# Fitting a minibinder to an Aha1-like domain

A tyrosine on a loop of the target marks this binding site, which also takes in a second loop, a few hydrophobic strand residues and a helix rich in charged side chains. The target is an Activator of Hsp90 ATPase homologue 1/2-like C-terminal domain-containing protein from Planctomycetia, and the binder has 89 residues.

Target sequence: MNSSEVSPARCIQFDVAIPIEAPPERVWQALTLETNAWWLAEFRMVSADSTVTFDLSPGGQGLIETSLDGSFLQWYAVQAYFPQSKKIYLAGYLAADYGGPSTNLLILSVVVTDHGSELQLVDSHHGSVDEKTIASIQEGWQQLFGDGLKRYVEGLC

Starting binder: SFRERREYRAGNQVYETLSVEEFDAEGERYANLRVRVTDIDDPARDVNAVFLFNVDAVGDPDFTADSLILIGFPNGFDIDPRAVLQLLR

Co-folded model of the target and the binder:
Amino acid sequence: MNSSEVSPARCIQFDVAIPIEAPPERVWQALTLETNAWWLAEFRMVSADSTVTFDLSPGGQGLIETSLDGSFLQWYAVQAYFPQSKKIYLAGYLAADYGGPSTNLLILSVVVTDHGSELQLVDSHHGSVDEKTIASIQEGWQQLFGDGLKRYVEGLC
Amino acid sequence: SFRERREYRAGNQVYETLSVEEFDAEGERYANLRVRVTDIDDPARDVNAVFLFNVDAVGDPDFTADSLILIGFPNGFDIDPRAVLQLLR
Repeated sequence: MNSSEVSPARCIQFDVAIPIEAPPERVWQALTLETNAWWLAEFRMVSADSTVTFDLSPGGQGLIETSLDGSFLQWYAVQAYFPQSKKIYLAGYLAADYGGPSTNLLILSVVVTDHGSELQLVDSHHGSVDEKTIASIQEGWQQLFGDGLKRYVEGLC
Repeated sequence: SFRERREYRAGNQVYETLSVEEFDAEGERYANLRVRVTDIDDPARDVNAVFLFNVDAVGDPDFTADSLILIGFPNGFDIDPRAVLQLLR
């Protein structure tokens, strides 16, 4: 007899580093204030004409995608925001029917480099996760930030 | 080939390939299939979804809609993976 479901949980972490040929302040401005401008169409999960904004206020809406019909997806809640060091801690969740149940912590950082900036992502997933799903997410981050944000900041290619 | 097919109509929905991103995992080749699903009667109602699949397996006779793994955030549509499979045919 089983009145509940018990399954193994895993912890998988990966890093993504995206060099961007622009000053860190410009990358930070684009990342946090111009989010809707570079968020790729294929990453708009609520509707094709949704708006993606980064509400960094304490207890605010976080990284949120909204539609005019009132539908929304909170991609992440903001756990911590450090604008002077250009670092954001994000908390997210996946339901069982969407690759979970799992939680994840995403840390976004913008650092200076010899050739401009580097956007650094540290993404930890905890719960019902496997390597191919995590690789899928990692590839998604590479595309969204590596093609979306990078190309936007560098003046299009 | 899944790189050539871009659209499929299933009932009141149109399924469109937005992108296919290939990558390696666990010694096998996978892809993210990003799909737009639009309601024919209300084209302002659409969603995007991501399906993970094994590229090396896509031509196998036992590759079915169950071979597609929905990845990412929830959406508001009942997306039919059998229609998504047709984008790969």

All structures and binding effects here are computed predictions, not laboratory measurements. Each variant is built on, and compared with, the best design so far, called the working design. Changes always refer to binder residues.

## The fourth strand and the loop beyond it

The first variant is N48Q+L52Q, both in the binder's fourth strand. N48 hydrogen-bonds to the backbone of target A41 and R44 and lies against R44 and M45, while L52 rests on target K132 and S136. The variant is predicted to bind much worse, and no reliable complex emerges. A longer amide could crowd the target loop, or a polar group could spoil the leucine's packing, but the pair does not separate these explanations.

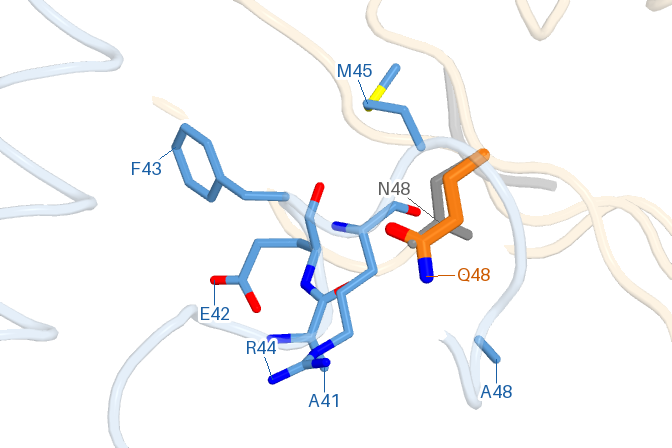
N48Q beside target A41, R44 and M45, with the old side chain gray, the new one orange and target residues blue. Throughout, dashed lines are the polar contacts of just the one model drawn; the discussion ignores those that don't recur across predictions.

L52Q+F73L combines the same change at 52 with one in a binder loop, where F73 sits on the target's hydrophobic L73, W75 and L94. Predicted affinity weakens sharply, again without a dependable pose. The shared L52Q is a natural suspect, although it is never tested alone.

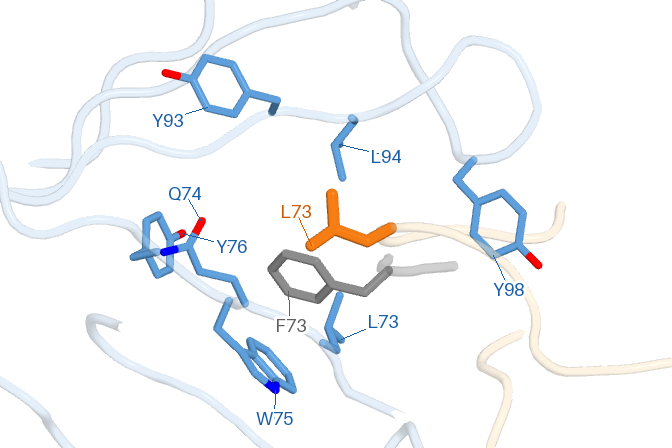
F73L near target L73, W75, L94 and Y98.

N48A removes the amide that bonds to the backbone of target A41 and R44. Against the working design, it is predicted to make a far better binder, and it is carried forward. The alanine lies against target M45 and forms a backbone-to-backbone hydrogen bond with it, while binder R36 gains a bond to the backbone of target R44. A small side chain probably lets the main chains approach each other, which would also fit the poor showing of the variant with glutamine here.

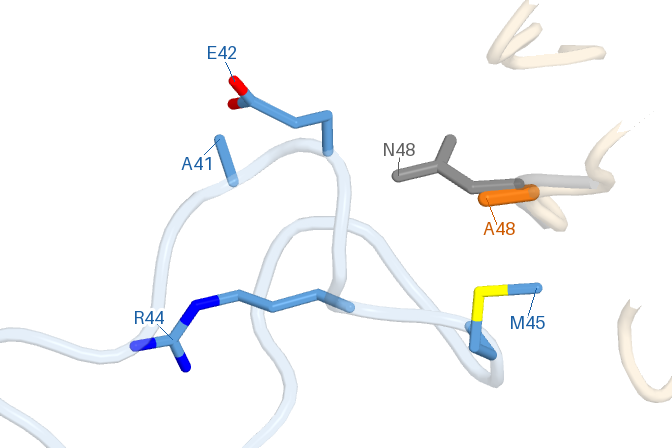
N48A with target A41, E42, R44 and M45.

## The second and third strands

R34P replaces a third-strand arginine that lies along target E42 and F43. The modelled grip loosens greatly, and the binder has no convincing placement. Proline lacks both the arginine's reach and a backbone NH, so it may distort the strand as well as give up the contact.

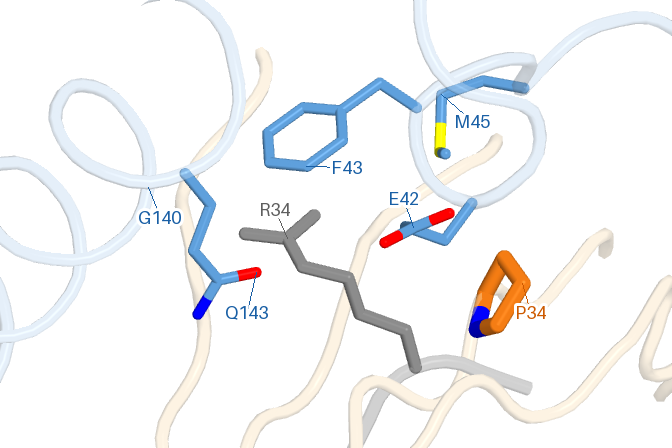
R34P near target E42, F43 and Q143.

F23Q changes a second-strand ring that covers A135, S136 and E139 on the target helix. This variant is predicted to be a much weaker binder, with no trustworthy pose. Even a rather polar helix offers carbon atoms to pack against, and glutamine probably covers them poorly.

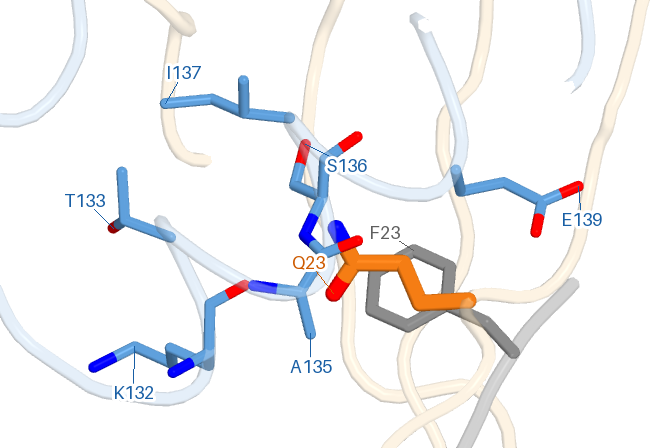
F23Q beside target A135, S136 and E139.

In S19Q+R36L, the serine only grazes target E42 and Q143, whereas the arginine hydrogen-bonds to the backbone of target A41 and R44 and touches target A48. The variant is expected to bind far worse, and its position on the target is uncertain. Leucine's side chain cannot donate those bonds, a plausible cause, though the larger residue at 19 may contribute.

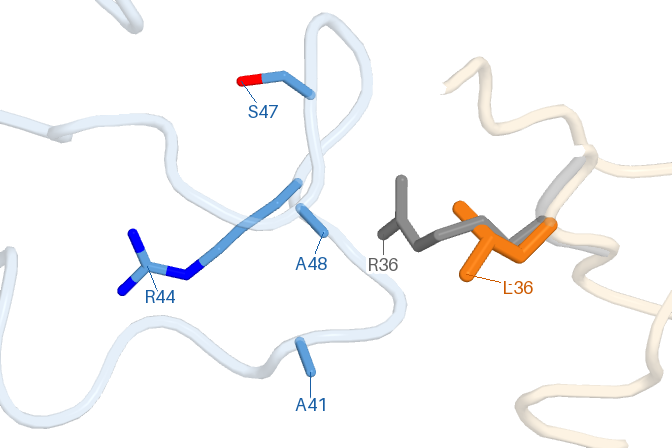
R36L with target A41, R44, S47 and A48.

Y30G removes a third-strand ring that leans on target K132. Affinity is predicted to fall steeply, and no credible complex is found. Glycine offers the lysine's long hydrocarbon stem no cover and tends to destabilize strands, so both packing and fold may suffer.

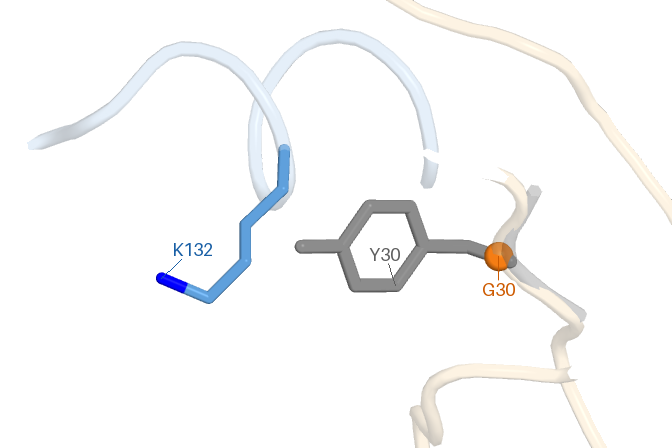
Y30G next to target K132.

E21R reverses the charge of a second-strand residue that touches target Q143 and sits close to the equally negative E139. It is expected to make a better binder and joins the working design. R21 packs against target E139 and Q143 and forms salt bridges with E139 and D147, while binder R34 gains a hydrogen bond to Q143. Turning repulsion into attraction is the likely benefit.

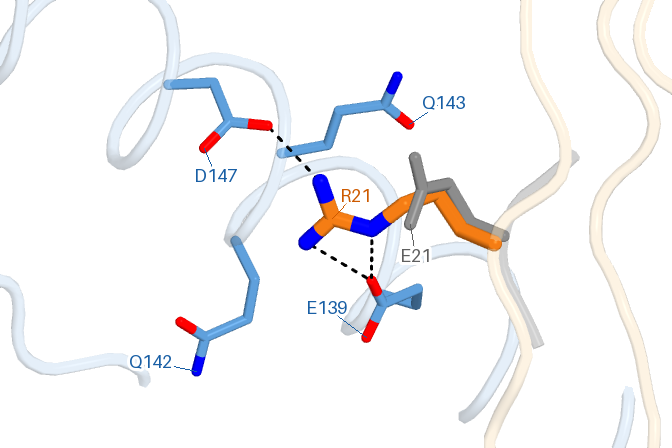
E21R among target E139, Q143 and D147.

L18K+R34K alters two residues that touch target E42; R34 also contacts F43 and bonds to Q143. The computed grip loosens, so the working design stays. K34 keeps the arginine's contacts, but K18 only brushes E42, and binder F73 loses touch with target L94. Lost packing at 18 may be responsible, though neither change is isolated. A lysine placed near an acid does not guarantee a salt bridge.

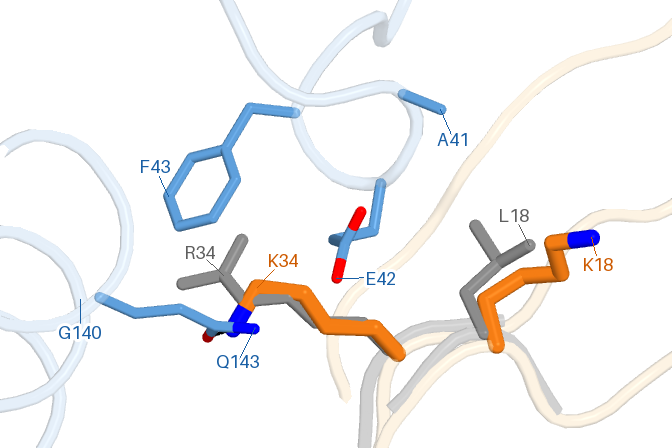
L18K+R34K with target E42, F43 and Q143.

## The binder loop and the flanks of the sheet

F73N puts a small polar residue in place of the ring on target L73, W75 and L94. The variant is predicted to be a roughly equivalent binder and is not adopted. N73 just skims target D97 and Y98, while binder P74 now meets target M45. That new contact may compensate, and the ring seems dispensable despite its hydrophobic surroundings.

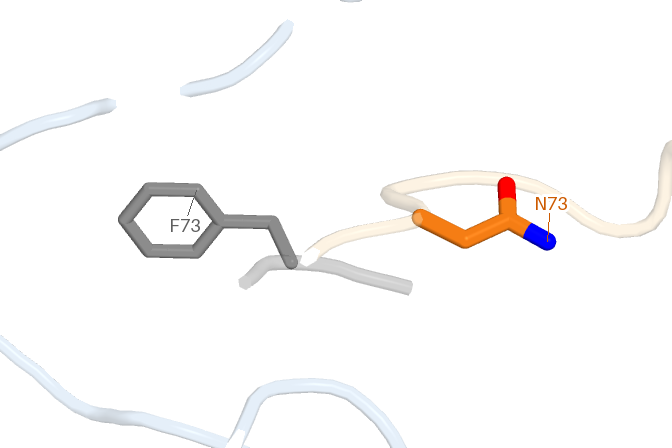
Close-up of F73N, with no target residue near enough to be drawn.

D46N+F73P changes the same ring along with a fourth-strand aspartate that touches target S47 and A48 and bonds to the backbone of A48. This variant is predicted to bind better, and both changes are carried forward. N46 keeps the bond and the S47 contact, while P73 nestles against target M45, L73 and W75. Binder P74 reaches target L73, G72 makes a backbone-to-backbone hydrogen bond with target Y98, and N75 also gains a bond to that tyrosine. Proline may hold the loop in a favorable shape, but removing the charge at 46 could matter too.

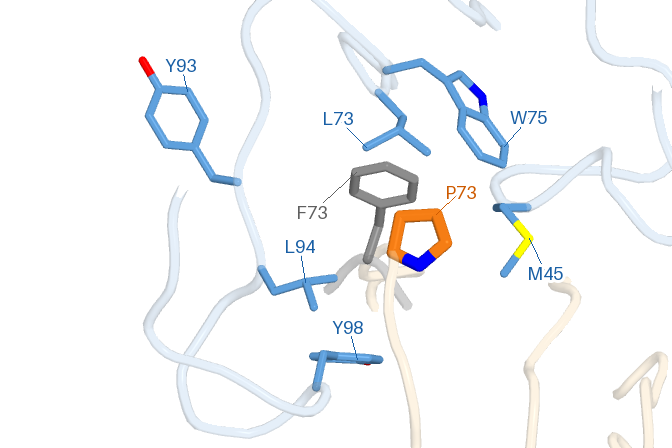
F73P with target M45, L73, W75 and Y98.

F23L+N46T alters the ring over target A135, S136 and E139 and the asparagine beside target S47 and A48. Predicted affinity weakens, and the pair is dropped. L23 touches the same helix residues, and T46 makes backbone hydrogen bonds with target S47 and A48. Binder N32 gains a bond to target E139 and binder V47 meets target V46, but N75 loses its bond to target Y98 and E26 parts from target E131. Leucine may cover the helix less fully, though these mixed shifts give no clear explanation.

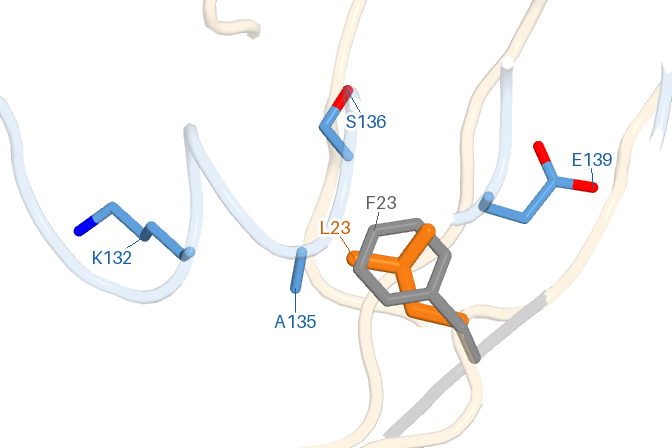
F23L beside target A135, S136 and E139.

S67D adds a charge at a loop position with no consistent target contact. Binding is predicted to be essentially unchanged, and the serine stays. The aspartate finds no steady partner either, which probably explains the indifference.

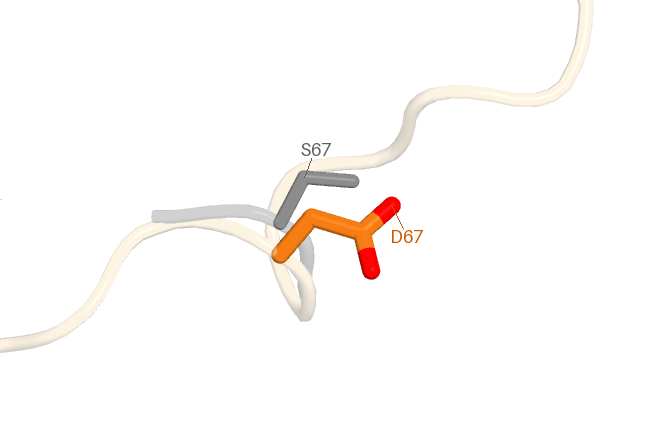
Close-up of S67D, with no target residue in drawing range.

I71V shortens a loop side chain that rests on target T133. The modelled grip stays about as it was, and the working design keeps isoleucine. V71 only lightly touches target Y98, G99, T133 and S136, and binder N75 loses its bond to Y98. Neither the fuller packing nor that bond appears decisive.

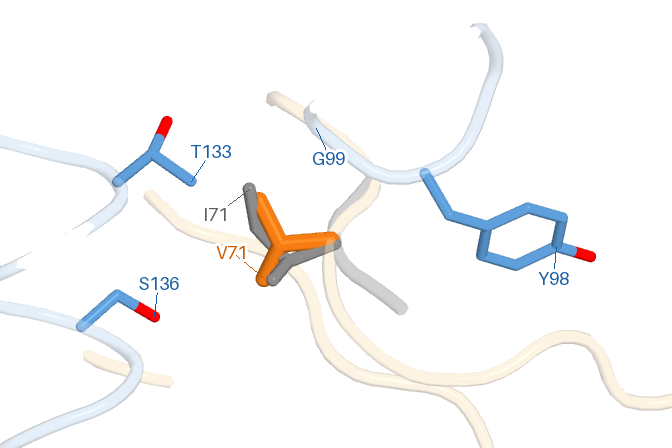
I71V among target Y98, G99, T133 and S136.

R21K swaps the arginine that forms salt bridges with target E139 and D147 for another positive residue. The variant is expected to bind about as strongly, and arginine is retained. K21 still packs on target E139 and Q143 and pairs with D147, while binder N32 gains a hydrogen bond to E139. The charge seems to matter more than which side chain carries it.

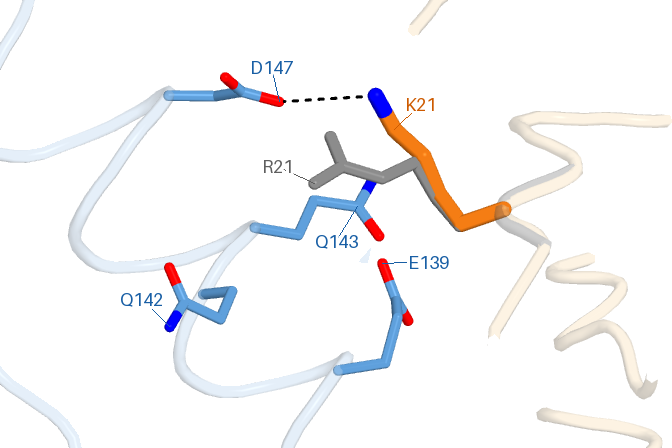
R21K with target E139, Q143 and D147.

## The whole interface

The best design carries E21R+D46N+N48A+F73P. It is predicted to bind far better than the start, with a confidently modelled interface.

Final binder: SFRERREYRAGNQVYETLSVREFDAEGERYANLRVRVTDIDDPARNVAAVFLFNVDAVGDPDFTADSLILIGPPNGFDIDPRAVLQLLR

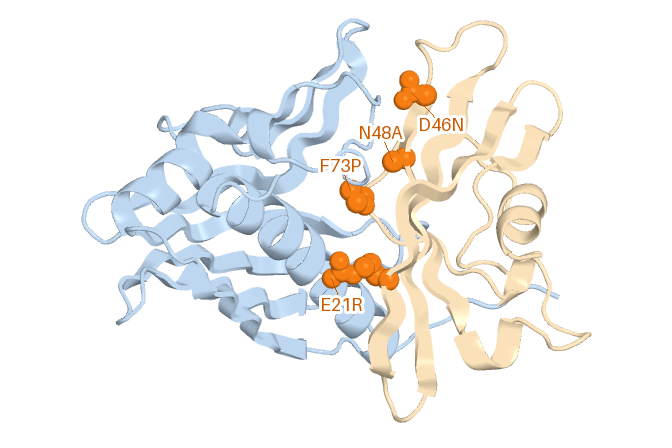
The final complex, with the target pale blue, the binder pale orange and side chains that differ from the start as orange spheres.

Along the target loop from A41 to A48, the predictions favor close backbone contact, with a small alanine at binder position 48 and arginines at 34 and 36. Against the target helix, they favor a positive residue at 21 facing E139 and D147, and aromatic rings at 23 and 30. Leucines at 18 and 52 are worth keeping, though that evidence comes only from paired changes.

Near target W75 and Y98, proline at binder position 73 is favored in combination with asparagine at 46, while positions 67 and 71 tolerate the changes tried. The predictions argue against an amide at 48, an acid at 21, glutamine at 23, and glycine at 30 or proline at 34 in the third strand.